# Tuning a minibinder against a general stress protein

The target was a general stress protein from Sphingomonadales: MTDRTELKEKFWKALSGSPFVFLQLDSEPDNAVPMTAQLDKDANSTIWFFTTRDHTLAKGGPATATFAGKDHKMFARFSGTLTEETSSDRLDKQWSTIVEAWFPGGKDDPNLLMLRMDLGQAEIWNSDLGFIDNARMLLGFDVRKEAREEHLETTL

The starting design was a 93-residue minibinder: DMGLYFAIYIIVHHLYKNSSDPEFKRIAKRALRVLRELRDNAGDVDKAIKFLEESKRLAKRLLRLAKDDEQYDLARIVIAALRQEIRKAKRRQ

Predicted structure:
């Protein structure tokens, strides 16, 4: 429990430092594409992605991401569910000059798509000063109902 | 795939923003402009291939200038993604 909490914190720190993942729909397991995660330090079970409505990920659904931290000490494979994020507050929080530069219509650009990934379980490897730590854990809460609760008894 | 072009754009912007090397930043800034041209011309396959090839050439220059593991890794990812997009575009001719 404590070990999983520390490893989870290291995962989020590594991801925030270099938020580049390969992301795939589970329905298309041979088509992983590079994506940049948009994060919120107060969101412990959700990450976001800006893309376009014609993107291969746009149809959403169960998805898997793979991650390698920039110092090559942290690696992870984690699952979740991709859906369209429709909250204007969330769009405002994640909006940046990089996104604005691509979308001439701004936040109302018809091609703009913000996806949310509600996280499920992960397998994480961390190499740190003299040992390798590896664990499976639940990053998410209500979407995947997995890991520590094999049935529908999720209590997170 | 317009979403993949944007994904590449975000990565190149990260490279631009996080480098302190003026030459690296100039080349990354050029790549950002070329990727916007790709966005604006994606419906014309011949122009799209031209801009994809130019983006790849610039990404290869970024790789040669890379000074840390992140720059090296991301430049290689961008090059690989652009190669795949070029192959797809050429199949459409």
């Amino acid at each position: 429990m404590t070990d999983r909490t520390e490893l989870k914190e290291k995962f989020w720190k590594a991801l925030s430092g270099s938020p580049f993942v390969f992301l795939q729909l589970d329905s298309e397991p041979d088509n992983a594409v590079p994506m940049t995660a948009q994060l919120d330090k107060d969101a412990n079970s959700t990450i976001w992605f800006f893309t376009t409505r014609d993107h291969t990920l746009a149809k959403g659904g169960p998805a898997t991401a793979t991650f390698a931290g920039k110092d090559h000490k942290m690696f992870a494979r984690f699952s979740g569910t991709l859906t369209e994020e429709t909250s204007s507050d969330r769009l405002d929080k994640q909006w940046s000059t990089i996104v604005e530069a691509w979308f001439p219509g701004g936040k109302d650009d018809p091609n703009l798509l913000m996806l949310r990934m509600d996280l499920g379980q992960a397998e994480i490897w961390n190499s740190d000063l003299g040992f390798i730590d590896n664990a499976r854990m639940l990053l998410g809460f209500d979407v995947r109902k997995e890991a520590r609760e094999e049935h529908l008894e999720t209590t997170l | 795939d317009m979403g993949l072009y944007f994904a590449i754009y975000i990565i190149v912007h990260h490279l631009y923003k996080n480098s302190s090397d003026p030459e690296f930043k100039r080349i990354a800034k050029r790549a950002l402009r070329v990727l916007r041209e790709l966005r604006d011309n994606a419906g014309d396959v011949d122009k799209a291939i031209k801009f994809l090839e130019e983006s790849k050439r610039l990404a290869k220059r970024l790789l040669r200038l890379a000074k840390d593991d992140e720059q090296y890794d991301l430049a290689r990812i961008v090059i690989a993604a652009l190669r795949q997009e070029i192959r797809k575009a050429k199949r459409r001719q």

Binder helix 1 lay across a largely hydrophobic site that included target Phe20, Pro34, Phe50, Ile98 and Trp102, with its beginning near target Thr52 and Asp54. Helix 2 also reached target Trp102, while helix 4 met target Phe20 and Phe22 and a polar patch of Ser18, Lys70 and His72.

All structures and outcomes were computed, and none was measured experimentally. Each mutant was made by changing binder residues in the best design so far.

## 1. Met2 to Gln and Ala7 to Ser

Changing Met2 to Gln and Ala7 to Ser, both in helix 1, ranked better than the start. Ala7 had only grazed target Pro34 and Met35, whereas serine hydrogen-bonded to the Pro34 backbone. Gln2 kept the backbone hydrogen bond to target Asp54 and the packing against Thr52, but leaned on Asp54 instead of Trp102. A small hydroxyl group plausibly suited the nearby target backbone, although either change could have supplied the gain. Both were carried forward.

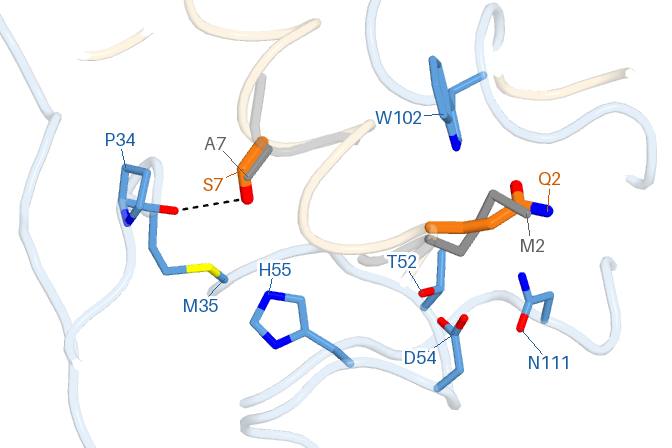
Met2 to Gln and Ala7 to Ser, with old side chains gray, new ones orange, and target residues, including Pro34, Thr52 and Asp54, blue. Dashes in these pictures mark polar contacts in a single prediction; a bond that most other predictions lack is treated as absent in the text.

## 2. Phe6 to Asp and Tyr9 to Phe

The mutant combining Phe6 to Asp and Tyr9 to Phe in helix 1 ranked far worse and was dropped. Phe6 had nestled among target Phe50, Thr51, Val99, Trp102 and Phe103, and Tyr9 against target Ile98 and Trp102. The mutant could not be placed reliably, so its contacts were unknown. Burying a charge among hydrophobic groups was probably more costly than removing a hydroxyl.

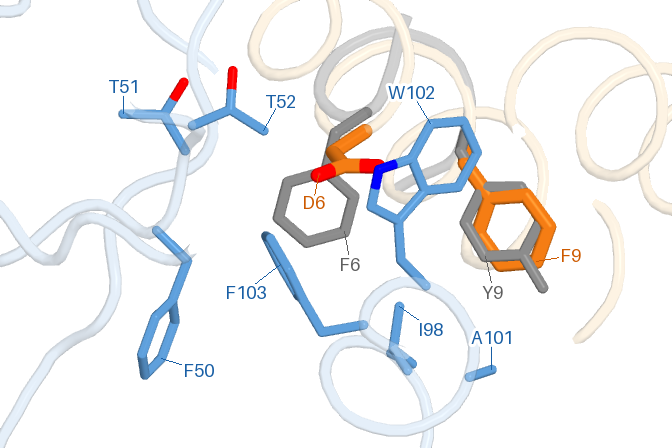
Phe6 to Asp and Tyr9 to Phe, overlaid on the earlier design's pose, with target Phe50, Ile98, Trp102 and Phe103.

## 3. Glu70 to Asn and Asp73 to Gly

In helix 4, Glu70 to Asn with Asp73 to Gly was expected to reduce affinity sharply. Asn70 still rested against target Lys70 but lost the hydrogen bond to Ser18, and Gly73 gave up the one to target His72. The acidic side chains may have been needed to reach these partners, and glycine also tends to destabilize helices. Neither change was kept.

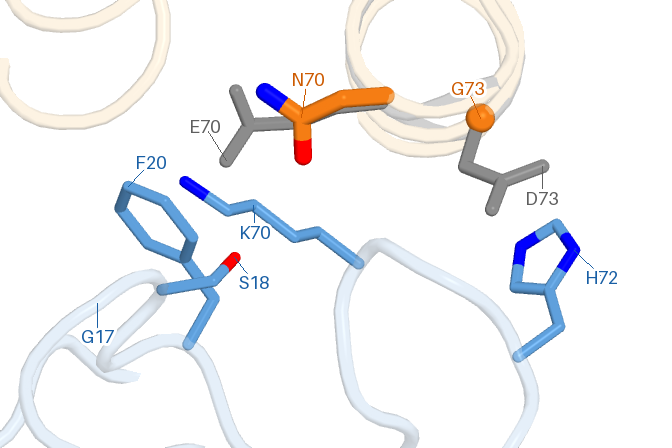
Glu70 to Asn and Asp73 to Gly beside target Ser18, Lys70 and His72.

## 4. Leu4 to Met and Tyr9 to Phe

With Leu4 to Met and Tyr9 to Phe in helix 1, the design was predicted to bind more tightly. Leu4 had contacted target Val33 and His55; the flexible methionine lay against Val33 and Pro34. Phe9 retained target Ile98 and Trp102 and added Ala101. Better nonpolar packing may have outweighed the loss of a hydrogen bond from binder Asp1 to the target Thr56 backbone. This became the best design so far, which also pointed to Asp6 as the likelier problem in mutant 2.

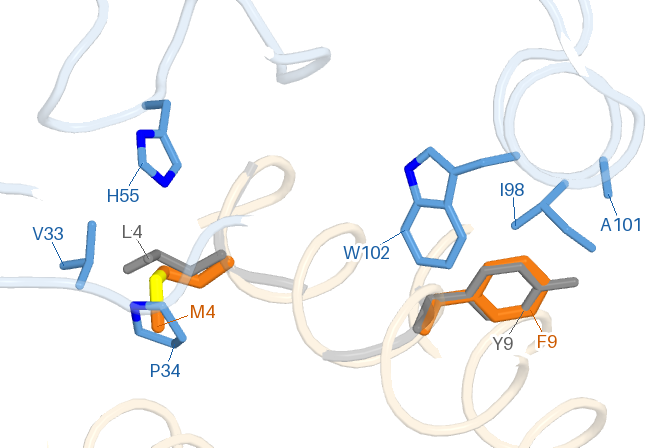
Leu4 to Met and Tyr9 to Phe with target Val33, Pro34, Ile98, Ala101 and Trp102.

## 5. Gln2 to Ile and Phe9 to Asn

Gln2 to Ile together with Phe9 to Asn ranked much lower. Ile2 preserved the backbone hydrogen bond to target Asp54 but no longer packed against Thr52. Asn9 held only target Trp102, losing Ile98 and Ala101. A small polar side chain seemed a poor cover for that hydrophobic surface, though its effect was not isolated. Gln2 and Phe9 stayed.

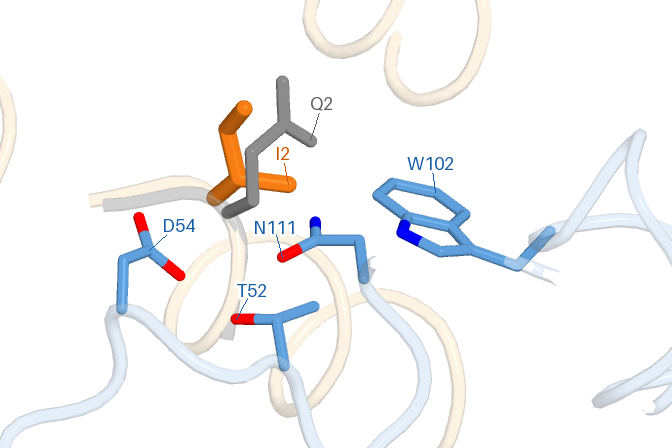
Gln2 to Ile near target Thr52, Asp54 and Trp102.

## 6. Gln2 to Arg and Leu74 to Arg

The pairing of Gln2 to Arg with Leu74 to Arg was predicted to be very harmful. Arg2 lost the backbone hydrogen bond to target Asp54 and merely brushed Thr52. In helix 4, Arg74 kept leucine's contact with target Phe20 and gained a hydrogen bond to Ser18. That bond apparently could not offset a loosened helix 1, a charge beside a hydrophobic patch, or both. The mutant was set aside.

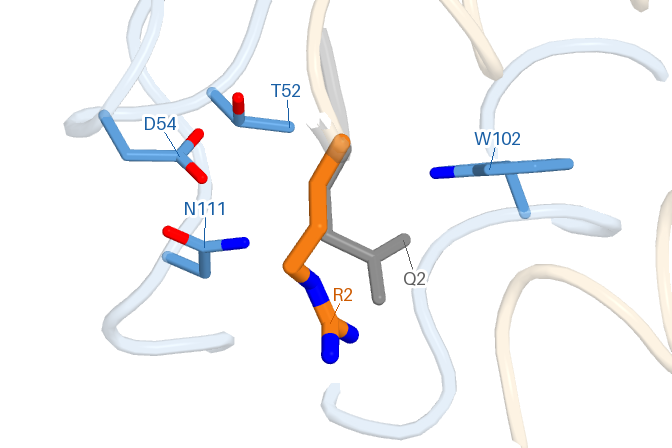
Gln2 to Arg with target Thr52, Asp54, Trp102 and Asn111.

## 7. Ser7 to Val and Glu70 to Leu

Much weaker binding was predicted for Ser7 to Val with Glu70 to Leu, and neither was retained. Val7 packed against target Pro34 and Met35, and Leu70 against target Phe20 and Lys70, but the hydrogen bonds to target Pro34 and Ser18 disappeared. Binder Gln2 also lost its packing against target Thr52. Nonpolar contact seemed a poor exchange for these polar interactions.

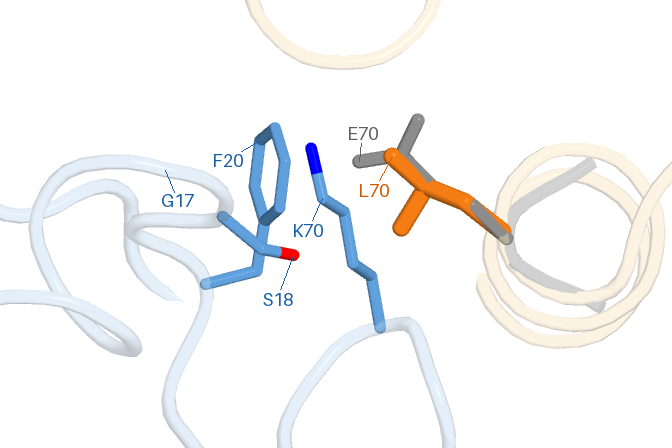
Glu70 to Leu beside target Ser18, Phe20 and Lys70.

## 8. Phe6 to Ile and Asp69 to Pro

Changing Phe6 to Ile and Asp69 to Pro was predicted to be harmless, with about the same rank. Ile6 kept target Thr51, Trp102 and Phe103 but not Phe50 or Val99. In helix 4, Pro69 only skimmed target His72, where aspartate had packed, while binder Arg39 gained contact with target Pro104. Position 6 thus appeared to tolerate a smaller hydrophobic residue. The best design so far was unchanged.

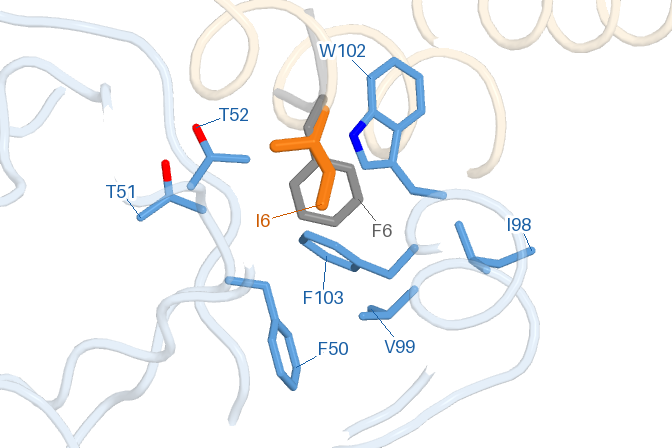
Phe6 to Ile among target Phe50, Thr51, Val99, Trp102 and Phe103.

## 9. Asp1 to Val and Ile77 to Lys

Asp1 to Val at the N-terminus, with Ile77 to Lys in helix 4, ranked far lower and was discarded. Val1 removed a like-charge pairing with target Asp54 and formed a backbone hydrogen bond to it, but lost contact with His55. Ile77 had covered target Phe22 and Pro34, whereas lysine kept only Phe22. Placing a charge on that nonpolar patch was a plausible cause, although the valine could have contributed.

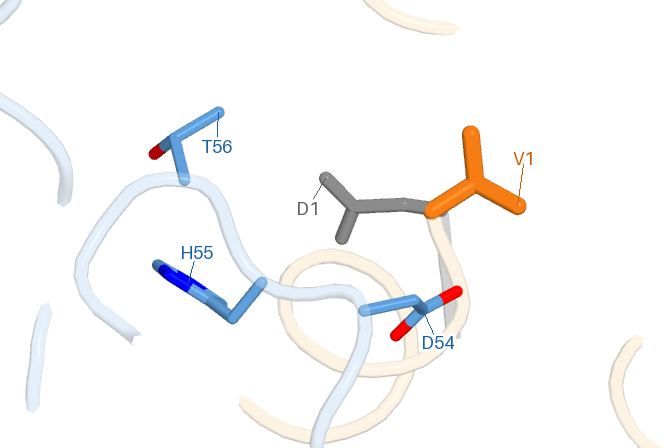
Asp1 to Val near target Asp54, His55 and Thr56.

## 10. Asp1 to Ser and Ile10 to Leu

The changes Asp1 to Ser and Ile10 to Leu were expected to enhance affinity. Ser1 made little contact but removed the negative charge near target Asp54. In helix 1, Leu10 kept target Thr36 and also reached Ile98, and binder Arg36 settled against target Trp102. Reduced repulsion and a better-fitting side chain may both have helped. This mutant became the best design so far.

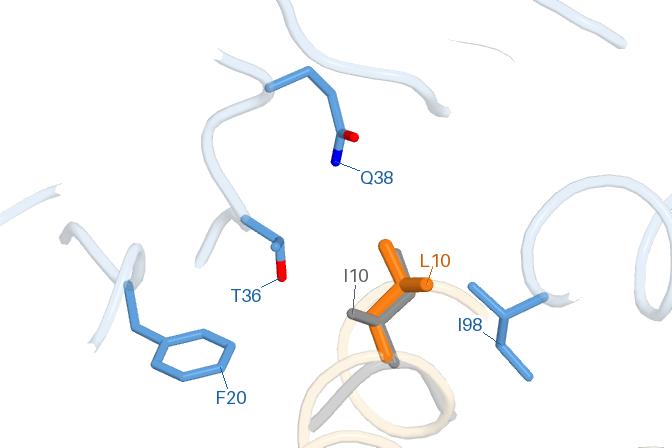
Ile10 to Leu with target Phe20, Thr36, Gln38 and Ile98.

## 11. Ser1 to Lys and Ser7 to Ile

The mutant with Ser1 to Lys and Ser7 to Ile was predicted to bind far more weakly. Lys1 scarcely met target Asp54 despite their opposite charges. Ile7 traded the hydrogen bond to the target Pro34 backbone for packing against Pro34 and Met35. Binder Gln2 and Arg36 lost their packing against target Thr52 and Trp102, respectively. As with valine, a branched nonpolar group at position 7 may have displaced the helix. Both serines stayed.

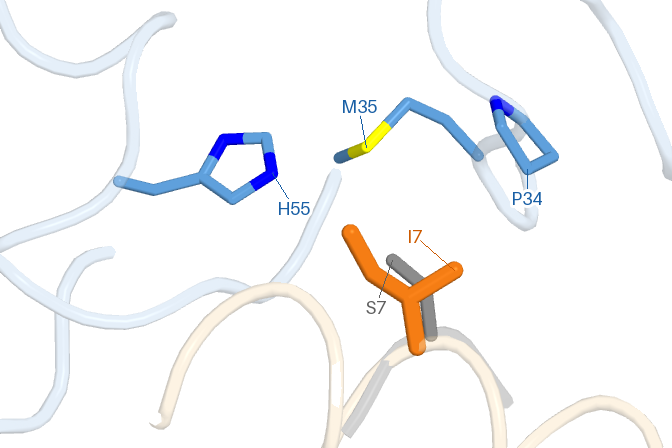
Ser7 to Ile beside target Pro34, Met35 and His55.

## 12. Gly3 to His and Ser7 to Gly

Combining Gly3 to His and Ser7 to Gly in helix 1 ranked worse. His3 kept the backbone hydrogen bond to target Thr52, added hydrogen bonding to Asp54, and packed against Asp54 and His55. Gly7, however, had no stable contact, and binder Met4 lost target Val33. Losing the serine's hydrogen bond may have outweighed the additions, or histidine may have crowded the site. Neither change was adopted.

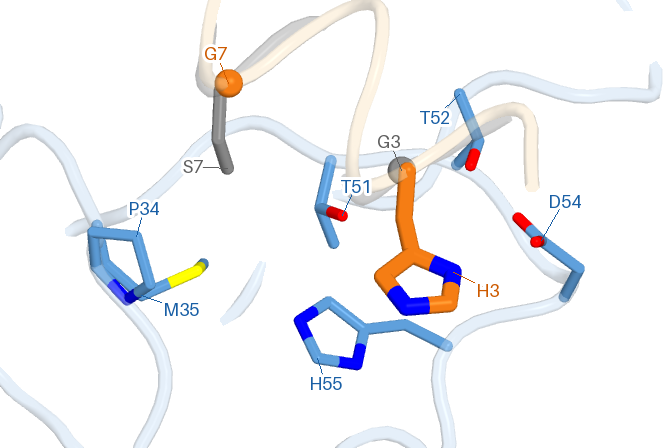
Gly3 to His and Ser7 to Gly with target Pro34, Thr52, Asp54 and His55.

## 13. Ser7 to Asn and Leu35 to Met

Ser7 to Asn, with Leu35 to Met in helix 2, left the rank essentially unchanged and was not carried forward. Asn7 hydrogen-bonded to the target backbone at Thr36 and Phe50 instead of Pro34, and packed against Met35. Binder residue 35 remained marginal to target Trp102. Binder Ser1 gained packing against target Asp54, while binder Phe6 and Arg36 lost target Thr51 and Trp102, respectively. Position 7 seemed to accept another side chain able to bond to the target backbone.

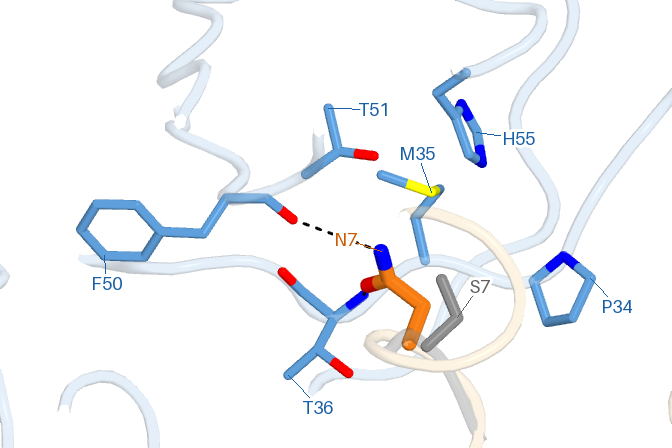
Ser7 to Asn among target Pro34, Met35, Thr36 and Phe50.

## 14. Gln2 to Asn and His14 to Trp

Little difference in affinity was predicted for Gln2 to Asn with His14 to Trp. Asn2 kept target Thr52 and the backbone hydrogen bond to Asp54, exchanging packing against Asp54 for a hydrogen bond to Trp102. Further along helix 1, Trp14 extended histidine's contact with target Phe20 to Gly17, Ser18 and Pro19. The contacts did not explain the lack of gain. Gln2 and His14 were retained.

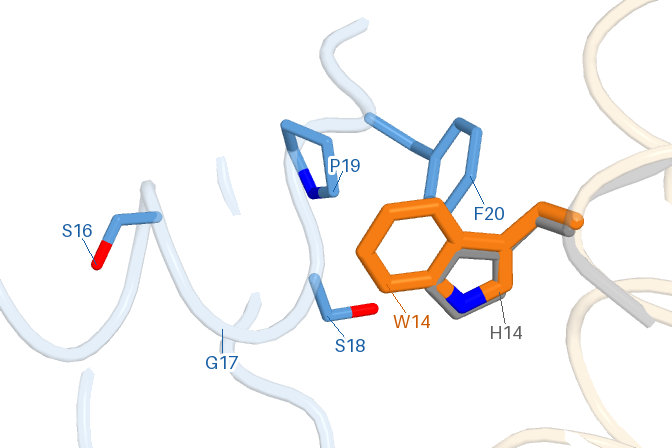
His14 to Trp beside target Gly17, Ser18, Pro19 and Phe20.

## 15. Phe6 to Asp and Arg36 to Glu

Phe6 to Asp, with Arg36 to Glu in helix 2, ranked far worse and was rejected. Both original residues had rested against target Trp102, with Phe6 also meeting target Phe50 and Phe103. No dependable binding arrangement emerged. Its recurrence in both failures of placement implicated aspartate in the hydrophobic pocket, although the charge reversal at binder position 36 may have added to the loss.

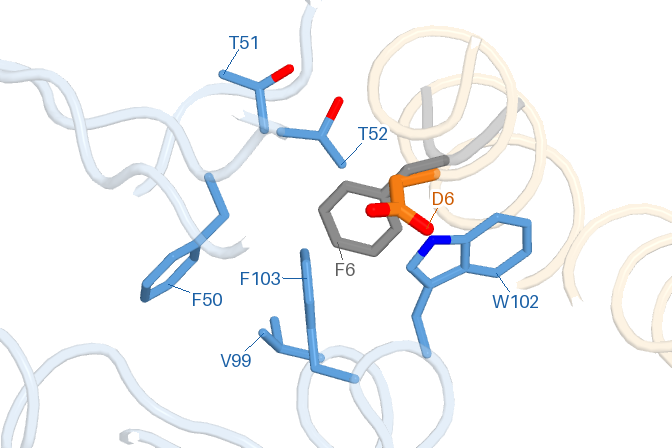
Phe6 to Asp, overlaid on the earlier design's pose, with target Phe50, Val99, Trp102 and Phe103.

## The resulting design and its lessons

Mutant 10 was the best overall: SQGMYFSIFLIVHHLYKNSSDPEFKRIAKRALRVLRELRDNAGDVDKAIKFLEESKRLAKRLLRLAKDDEQYDLARIVIAALRQEIRKAKRRQ

It carried Asp1 to Ser, Met2 to Gln, Leu4 to Met, Ala7 to Ser, Tyr9 to Phe and Ile10 to Leu. It ranked far better than the start, and its interface was predicted with confidence.

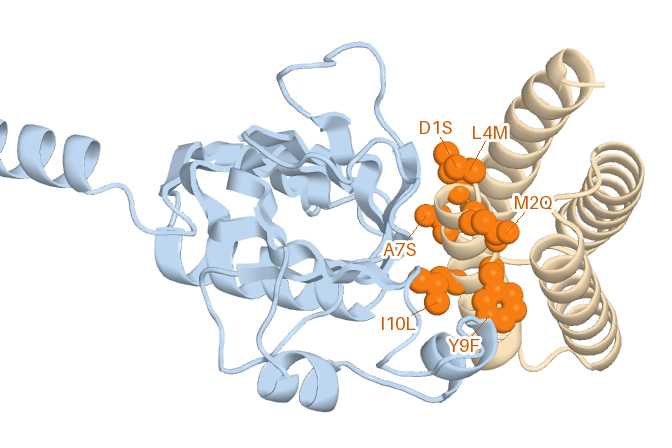
The final complex, with the target pale blue, the binder pale orange, and side chains differing from the start as orange spheres.

Because changes came in pairs, preferences at single positions remained inferences. The predictions favored a hydrophobic face on binder helix 1: Phe or Ile at position 6, Phe9 and Leu10 toward the target's Ile98–Trp102 helix, and Met4 against target Val33 and Pro34. They also favored Gln or Asn at binder position 2, and Ser or Asn at position 7 to hydrogen-bond with the target backbone. On helix 4, they favored keeping Glu70 and Asp73 for target Ser18 and His72, and nonpolar Leu74 and Ile77 for target Phe20 and Phe22.

The predictions disfavored designs with a charge at binder positions 6, 74 or 77, a small polar residue at 9, Ile or Arg at 2, or Val, Ile or Gly at 7. Added contact alone was not enough; the better designs matched nonpolar surfaces while preserving the hydrogen bonds around them.